# Side-chain changes in a nanobody against a SUI1 domain-containing protein

The target was a SUI1 domain-containing protein from leotiomyceta.

Target sequence: MSIENLKSFDPFAEADDDTGDIKKVENHIHIRIQQRNGRKSLTTVTGLPAKFDPGKILTFFRKEFACNGNKVNDEKAGEVIQLQGDQRKKVLDFLVDKKSGLGLNPDNITVHGA

Starting nanobody, numbered sequentially rather than by an antibody scheme: QVQLQESGGGLVQAGGSLRLSCAASGTISSINMMGWYRQAPGKQREWVAGITIDGLEFYADFVKGRFTISRDNAKNTVFLQMNSLKPEDTAVYYCNRIGLGDDGRRLPWGKGTQVTVSS

Folding the sequences together gives this model.
Amino acid sequence: MSIENLKSFDPFAEADDDTGDIKKVENHIHIRIQQRNGRKSLTTVTGLPAKFDPGKILTFFRKEFACNGNKVNDEKAGEVIQLQGDQRKKVLDFLVDKKSGLGLNPDNITVHGA
Amino acid sequence: QVQLQESGGGLVQAGGSLRLSCAASGTISSINMMGWYRQAPGKQREWVAGITIDGLEFYADFVKGRFTISRDNAKNTVFLQMNSLKPEDTAVYYCNRIGLGDDGRRLPWGKGTQVTVSS
């Protein structure tokens, strides 16, 4: 899947110049795991940059990770992608992969433990 | 304040192996992601690998299965096992948290450890 097909709109997506210690965080992405009694874990992804279409990303995740998934709107976190199972590694790998993924900076991503 | 000391670098021929260590002077057991970065002369520091508090490992594309990160939270130590080293891996290697803390800052950077891979 081409990375361009995942973008929705980007009139002012500027990466700040790299200063080595800059804390420029346009969006901070959180990848969390929820353990559920008697059910598979849920992986949640919040904070995706607005230039990416959460629906298209969800479709990609469901297909490529062979898992169920859903998109919900949270009043505080905005669009939340939910994936069945512990998909944290696959999600992070996709977000940071420069060739086959979004090429995002890992410094803007937090993967939470269980 | 936590201080970081990297060690284990050296001169090695292509195809060789090194094991890097990062000792912290304070607890790092609450830091969600610790990792390794590298900086070659004239280049920006780039991410190499990361490991979550519960042991999930993540690697930059150029690693291609050659490196293994680990952490020992009880000993406040992070490691990087580097196998099948290439001349392109020559750099100073640093450890730190991945991302920023609640105070908006990284841990203070250590001096790093030089890895030199000869052909």
């Amino acid at each position: 899947m081409s990375i361009e097909n995942l973008k929705s709109f980007d009139p002012f997506a500027e990466a700040d110049d790299d200063t080595g210690d800059i804390k420029k965080v346009e969006n901070h992405i959180h990848i969390r795991i929820q353990q559920r009694n008697g059910r598979k874990s849920l992986t949640t992804v919040t904070g995706l940059p607005a230039k990416f279409d959460p629906g298209k990303i969800l479709t990609f995740f469901r297909k490529e990770f062979a898992c169920n998934g859903n998109k919900v709107n949270d009043e505080k976190a905005g669009e939340v992608i939910q994936l069945q199972g512990d998909q944290r590694k696959k999600v992070l790998d996709f977000l940071v992969d420069k060739k086959s993924g979004l090429g995002l900076n890992p410094d803007n991503i937090t993967v939470h433990g269980a | 304040q936590v201080q970081l000391q990297e060690s284990g670098g050296g001169l090695v021929q292509a195809g060789g192996s090194l094991r890097l260590s990062c000792a912290a002077s304070g607890t790092i057991s609450s830091i969600n992601m610790m990792g390794w970065y590298r900086q070659a002369p004239g280049k920006q520091r780039e991410w190499v690998a990361g490991i979550t508090i519960d042991g999930l490992e993540f690697y930059a594309d150029f690693v291609k299965g050659r490196f293994t990160i680990s952490r020992d939270n009880a000993k406040n130590t992070v490691f990087l096992q580097m196998n099948s080293l290439k001349p392109e891996d020559t750099a100073v290697y640093y450890c730190n948290r991945i991302g920023l803390g609640d105070d908006g800052r990284r841990l203070p950077w250590g001096k790093g450890t030089q890895v030199t891979v000869s052909s």

Every structure and outcome here came from computation, and none was measured in an assay.

## 1. F58->M and I98->R

The variant with F58->M and I98->R was predicted to bind far less tightly than the starting nanobody, which remained the working design. F58, in CDR2, had rested against target K89, L92 and V111, while I98, in CDR3, had touched target P106. The variant could not be placed reliably on the target. Losing an aromatic ring or putting a charge against proline could each have spoiled nonpolar packing, but this trial did not separate them.

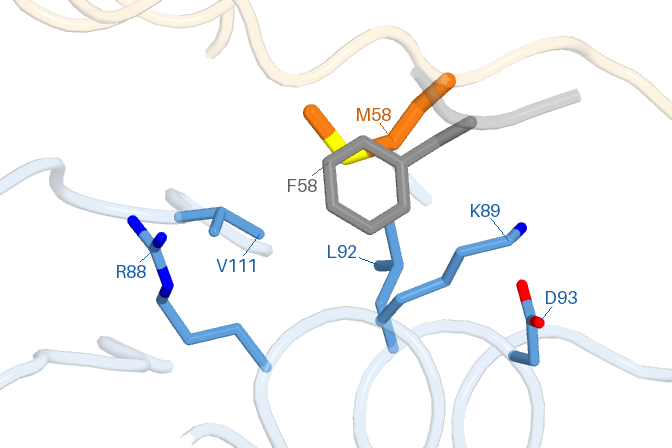
F58->M beside target R88, K89, L92, D93 and V111, with the old side chain gray, the new one orange and target residues blue. In every panel, a dashed line is a polar contact in that particular model; a bond that most other predictions lack is treated as absent in the text.

## 2. T52->I

Bearing T52->I, the binder was predicted to bind less strongly, and the change was dropped. T52, in CDR2, had sat against target V111. Isoleucine might seem a natural partner for valine, but the modelled binding position became uncertain. The extra bulk may have fitted poorly, or the threonine hydroxyl may have helped shape the loop.

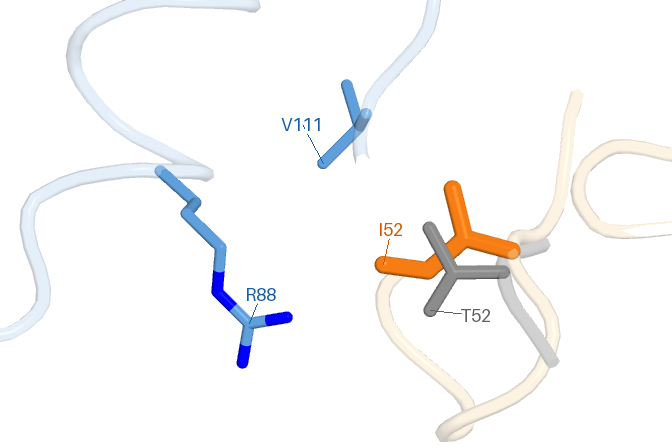
T52->I with target R88 and V111.

## 3. F58->D and G104->K

Together, F58->D and G104->K greatly destabilized the predicted complex, and neither was kept. No dependable arrangement of the two proteins emerged. G104, in CDR3, had made no lasting target contact, whereas F58 had covered target K89, L92 and V111. A short, charged aspartate is a poor match for leucine and valine, making it the likelier culprit, although an effect of the new lysine could not be excluded.

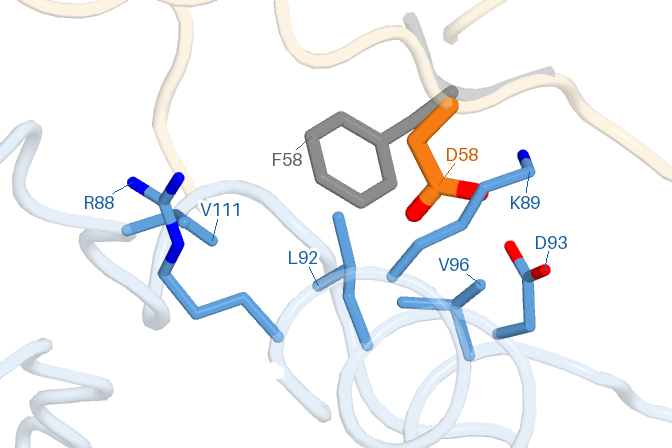
F58->D overlaid on the earlier design's pose, with target R88, K89, L92, D93, V96 and V111.

## 4. F58->Q

The F58->Q variant was computed to bind far less tightly than the working design and was set aside. Its position on the target was unresolved. This time the change stood alone, so replacing the ring was enough to cause the loss. Glutamine is uncharged but polar, and probably could not replace the broad hydrophobic surface that phenylalanine had offered target L92 and V111.

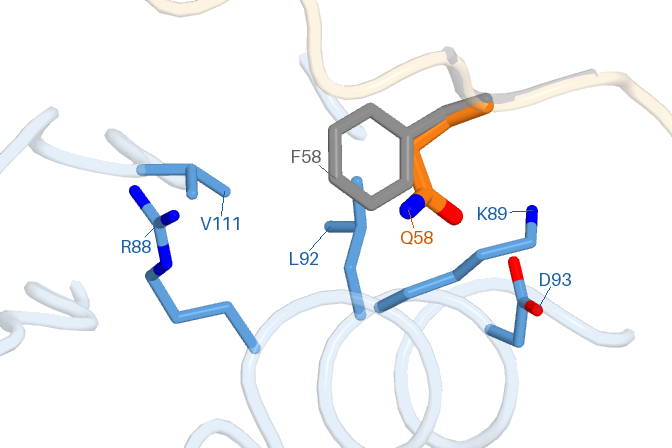
F58->Q with target R88, K89, L92, D93 and V111.

## 5. D54->E and L56->V

With D54->E and L56->V in CDR2, the binder was expected to bind much less strongly, so both were discarded. D54 had formed a salt bridge with target R88, and L56 had leaned on the same arginine. The variant had no trustworthy pose. Both changes preserved chemical character, which suggested that reach mattered: a longer acid, a shorter hydrophobe or both may have disturbed the fit around that arginine.

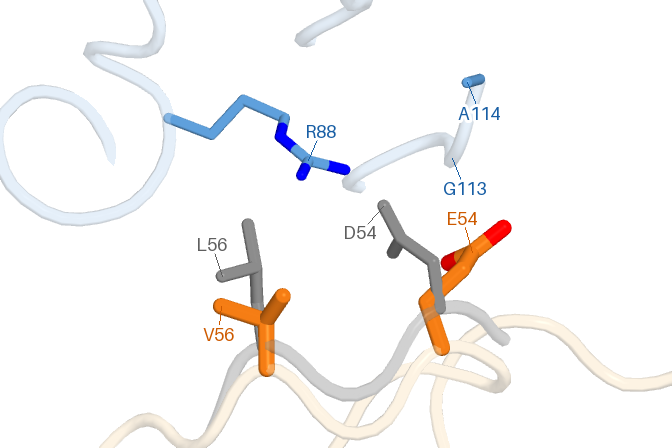
D54->E and L56->V with target R88, G113 and A114.

## 6. L56->P and F58->Y

Combining L56->P with F58->Y made the modelled complex much less stable, leaving the working design as it was. L56 had touched target R88 and F58 the neighbouring hydrophobic patch, but the new contacts could not be established. Proline could have distorted the CDR2 backbone, and tyrosine could have pushed a hydroxyl into nonpolar surroundings. Neither was tested alone.

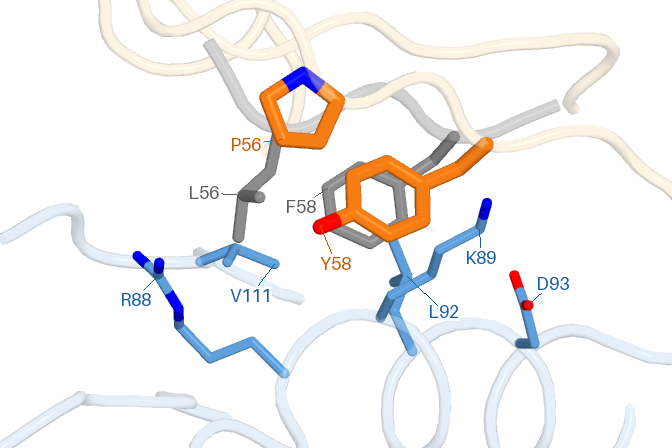
L56->P and F58->Y with target R88, K89, L92, D93 and V111.

## 7. G101->S

The G101->S variant was predicted to bind far more tightly and became the working design. Neither glycine nor serine at this CDR3 position held a steady contact with the target, though framework D61 gained one with target K98. The contacts did not readily explain so large a gain. Serine allows fewer backbone shapes than glycine, so it may have steadied the loop.

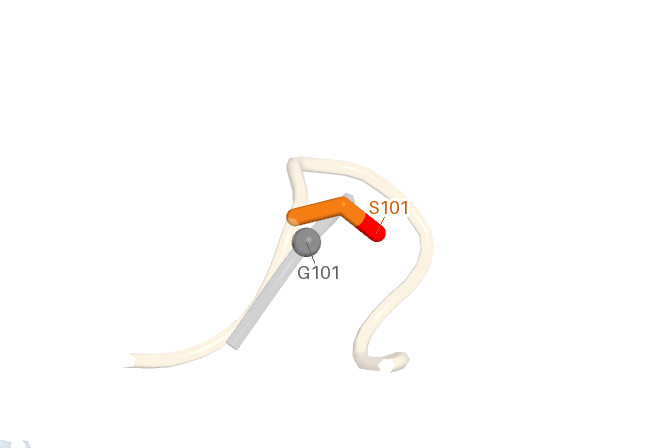
G101->S, with no target residue close enough to draw.

## 8. D54->S

Carrying D54->S, the binder was predicted to bind much more weakly, and aspartate was retained. In the working design, D54 had paired with target R88, touched target G113 and hydrogen-bonded to the backbone of target A114. The serine variant could not be positioned with confidence. Serine can form hydrogen bonds, but it probably lacked the charge and reach to hold both the arginine and the target's C-terminal end.

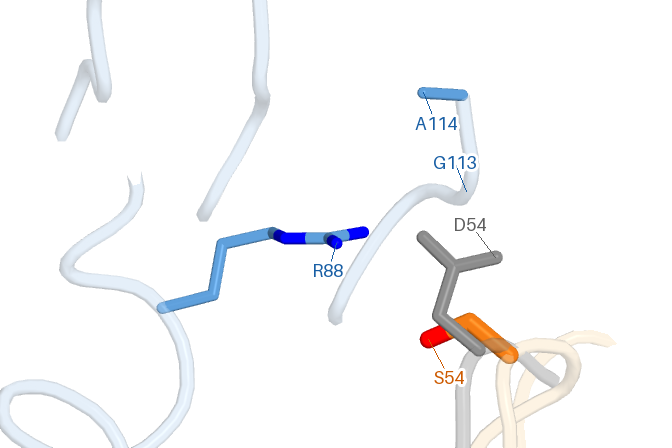
D54->S with target R88, G113 and A114.

## 9. F58->W

The F58->W change strongly destabilized the computed complex and was not carried forward. In the working design F58 contacted target L92, and tryptophan reached both L92 and V96. Elsewhere, binder N32 traded its packing against target T110 for a hydrogen bond to the backbone of target V111, and binder D54 lost its bond to target A114. The larger ring may have gained local contact at the expense of the wider fit.

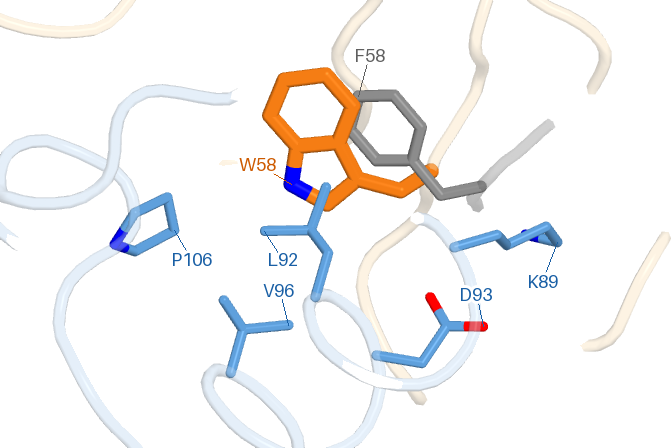
F58->W with target K89, L92, D93, V96 and P106.

## 10. N32->M

The N32->M variant was expected to bind about as tightly as the working design and was not adopted. Both asparagine and methionine at this CDR1 position lay against target T110. That contact apparently did not need the polar amide, since a flexible nonpolar chain served about equally well.

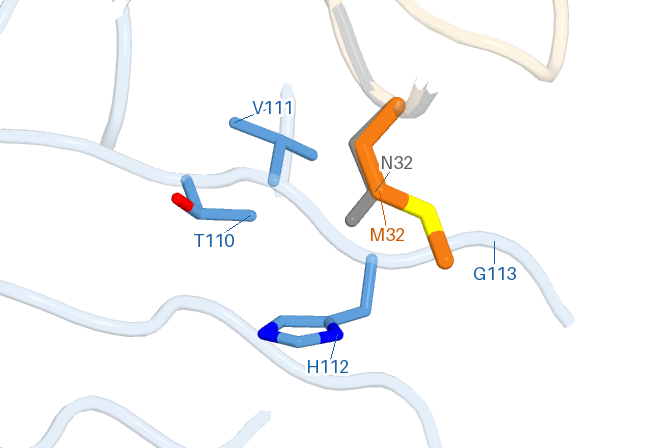
N32->M with target T110, V111, H112 and G113, the old binder overlaid on the new pose.

## 11. Y59->F

With Y59->F, the binder was predicted to bind more strongly, and the change joined G101->S in the working design. It removed a hydroxyl from the CDR2 residue next to F58. Neither ring at position 59 made a persistent target contact, so the contacts left the gain unexplained. An indirect effect on the shape of CDR2 was one possibility.

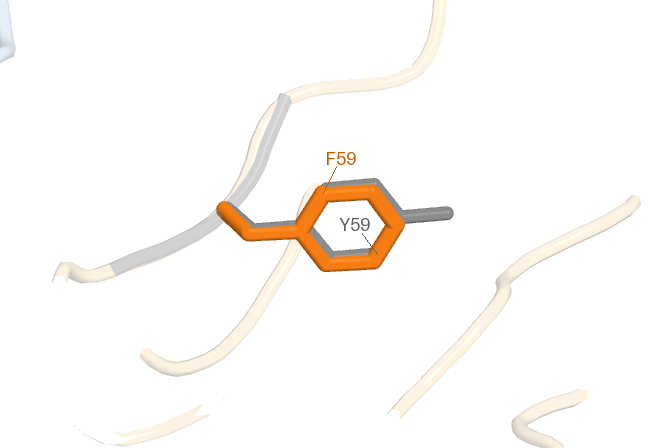
Y59->F, the old binder overlaid on the new pose, with no target residue near enough to draw.

## 12. G99->N and G104->V

The CDR3 pair G99->N and G104->V greatly reduced the predicted stability of the complex and was dropped. G99 had made a backbone hydrogen bond to target D107, while G104 had no regular partner on the target. The variant's placement was uncertain. Glycine permits tight approaches and unusual backbone angles, so a side chain at either position might have bent the loop away from the target.

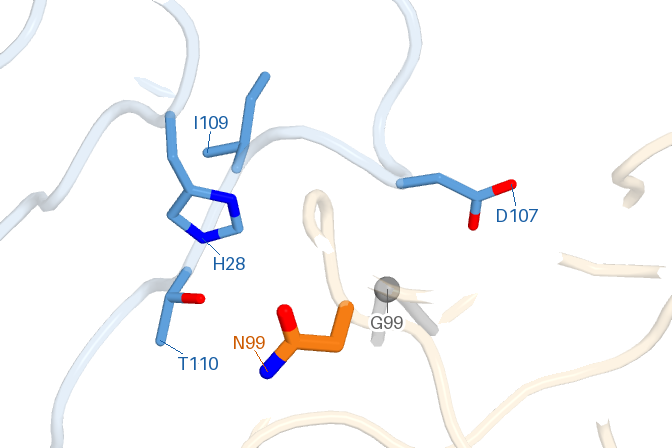
G99->N overlaid on the earlier design's pose, with target H28, D107, I109 and T110.

## 13. R106->M

The R106->M variant was modelled as binding far less tightly than the working design, so arginine stayed. R106, in CDR3, had formed a salt bridge with target D107. Methionine only grazed target E14, and the binder shifted on the target. Because methionine keeps a long chain but has no charged tip, the lost charge pairing was the likely cause.

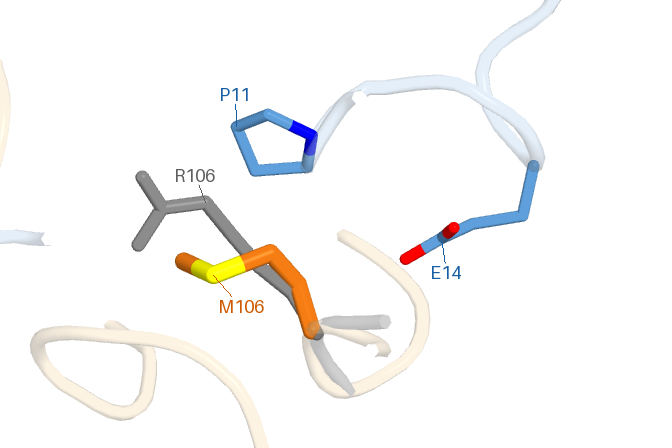
R106->M with target P11 and E14, the old binder overlaid on the new pose.

## 14. N32->M and D103->G

Bearing N32->M and D103->G, the binder was computed to bind more strongly, and both entered the working design. Position 32 still touched target T110, and position 103, in CDR3, had no stable target contact before or after. Nearby, binder L100 gained packing and a backbone-to-backbone hydrogen bond with target D107, while binder S101 met target H28.

Glycine may have let CDR3 settle closer, or removing an acid may have eased its approach to target D107. N32->M alone had made little difference on an earlier design, but D103->G was not tried alone, so the gain belonged to the pair.

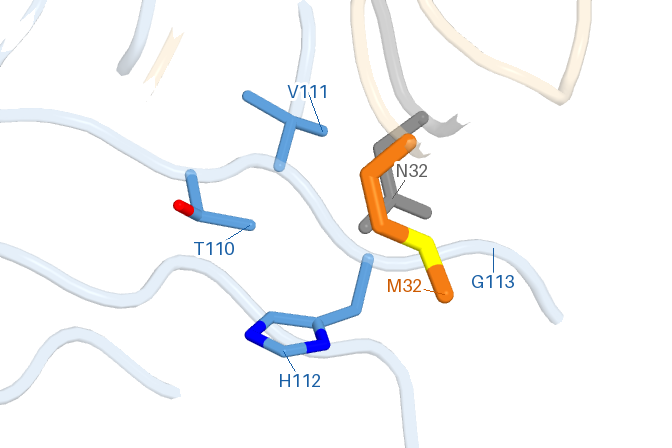
N32->M with target T110, V111, H112 and G113.

## 15. M32->Y

The M32->Y change left the predicted complex much less stable, and methionine was kept. M32 had lain against target T110, whereas tyrosine contacted target H112 instead. Asparagine and methionine had both maintained the threonine contact, suggesting that this site tolerated different polarities more readily than a bulky, rigid ring.

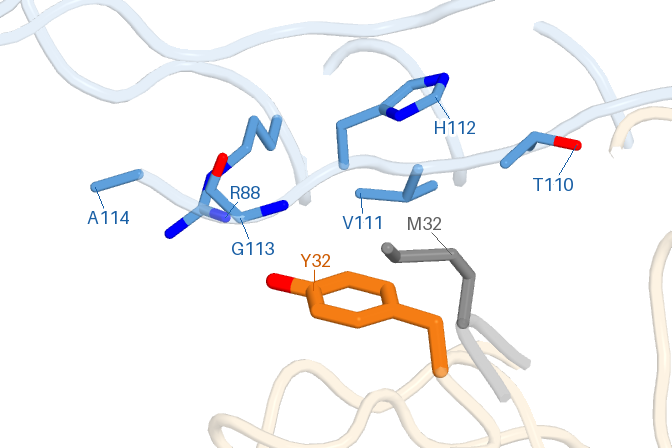
M32->Y with target R88 and T110 through A114.

## 16. L100->Q and R105->K

The variant with L100->Q and R105->K in CDR3 was predicted to bind about as tightly as the working design, which stayed unchanged. Glutamine preserved the backbone-to-backbone hydrogen bond with target D107 but lost leucine's packing there, while binder S101 gained a hydrogen bond to target H28. Neither residue at position 105 engaged the target steadily. The small gain and loss may have cancelled, with the backbone bond surviving because it needed no particular side chain.

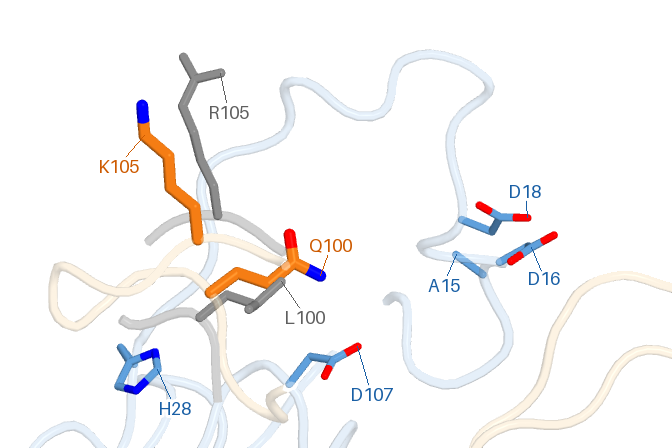
L100->Q and R105->K with target A15, D16, D18, H28 and D107.

## 17. M33->W

With M33->W in CDR1, the binder was expected to bind far less strongly, and the change was discarded. Tryptophan kept methionine's contacts with target T110 and V111, reached target L92 and hydrogen-bonded to the backbone of target I109. Binder F58 also gained contacts with target R88, K89 and V111.

However, binder M32, W47 and L56 lost their contacts with target T110, V96 and K89, respectively. The large ring may have acted as a wedge, adding contacts around itself while loosening others.

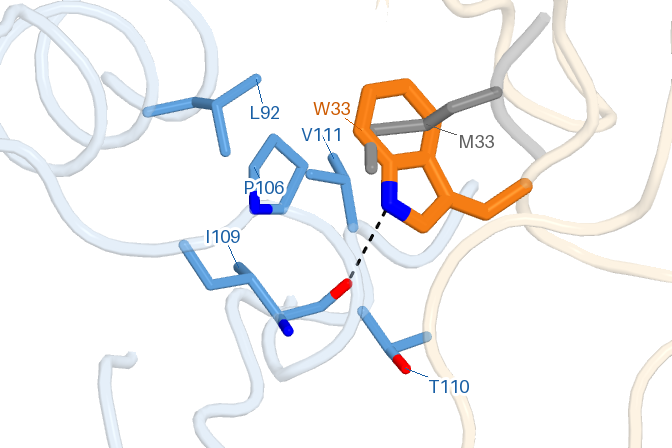
M33->W with target L92, P106, I109, T110 and V111.

## 18. I53->L

The I53->L change destabilized the modelled complex and was not kept. I53, in CDR2, had only brushed target G113, and leucine made no consistent contact, although binder S101 gained a hydrogen bond to target T110. These differences did not clearly explain the loss. Isoleucine's branching near the backbone may have helped position its neighbours, T52 and D54.

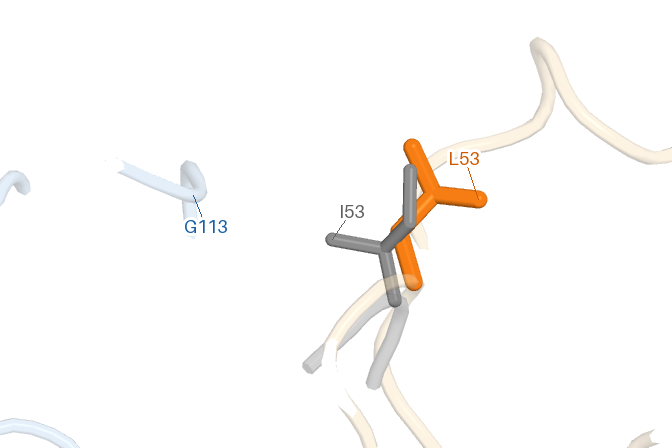
I53->L with target G113.

## The final design and what the predictions favored

The best design was the one from trial 14. It carried N32->M, Y59->F, G101->S and D103->G, and was predicted to bind far more tightly than the start, with a confidently modelled interface.

Final sequence: QVQLQESGGGLVQAGGSLRLSCAASGTISSIMMMGWYRQAPGKQREWVAGITIDGLEFFADFVKGRFTISRDNAKNTVFLQMNSLKPEDTAVYYCNRIGLSDGGRRLPWGKGTQVTVSS

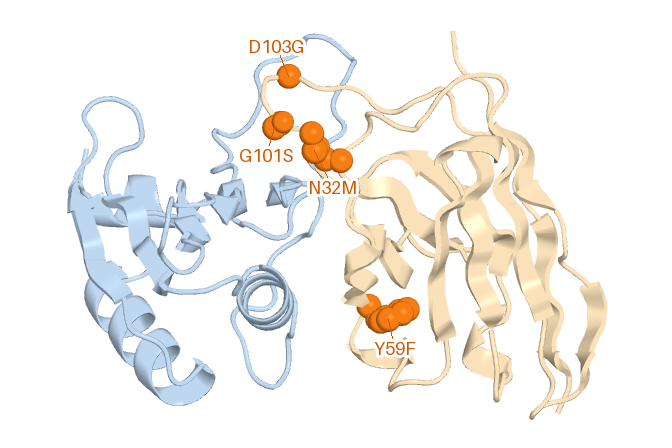
The final complex, with the target pale blue, the binder pale orange and side chains that differ from the start as orange spheres.

The predictions favored closely fitted, mostly hydrophobic side chains over the target's nonpolar surface. Binder F58 met target L92, M33 and T52 met target V111, W47 met target V96 and P106, and I98 also met target P106. Phenylalanine was preferred at position 58, and position 32 accepted methionine or asparagine against target T110.

They also favored complementary charges around that surface: an aspartate at binder position 54, flanked by L56, for target R88, and an arginine at binder position 106 for target D107. Hydrogen bonds from binder Y37 and the L100 backbone further held target D107, while binder E57 bonded to target K89 and binder D61 to the backbone of target K98 and K99.

The changes to avoid, on these predictions, were removing either salt bridge, making binder position 58 polar, and adding bulk through tyrosine at 32, isoleucine at 52 or tryptophan at 33 or 58. Even leucine at 53 was disfavored. Every predicted improvement included a change at a position without steady target contact (59, 101 or 103), so the results favored preserving the main contacts and adjusting the loop residues beside them.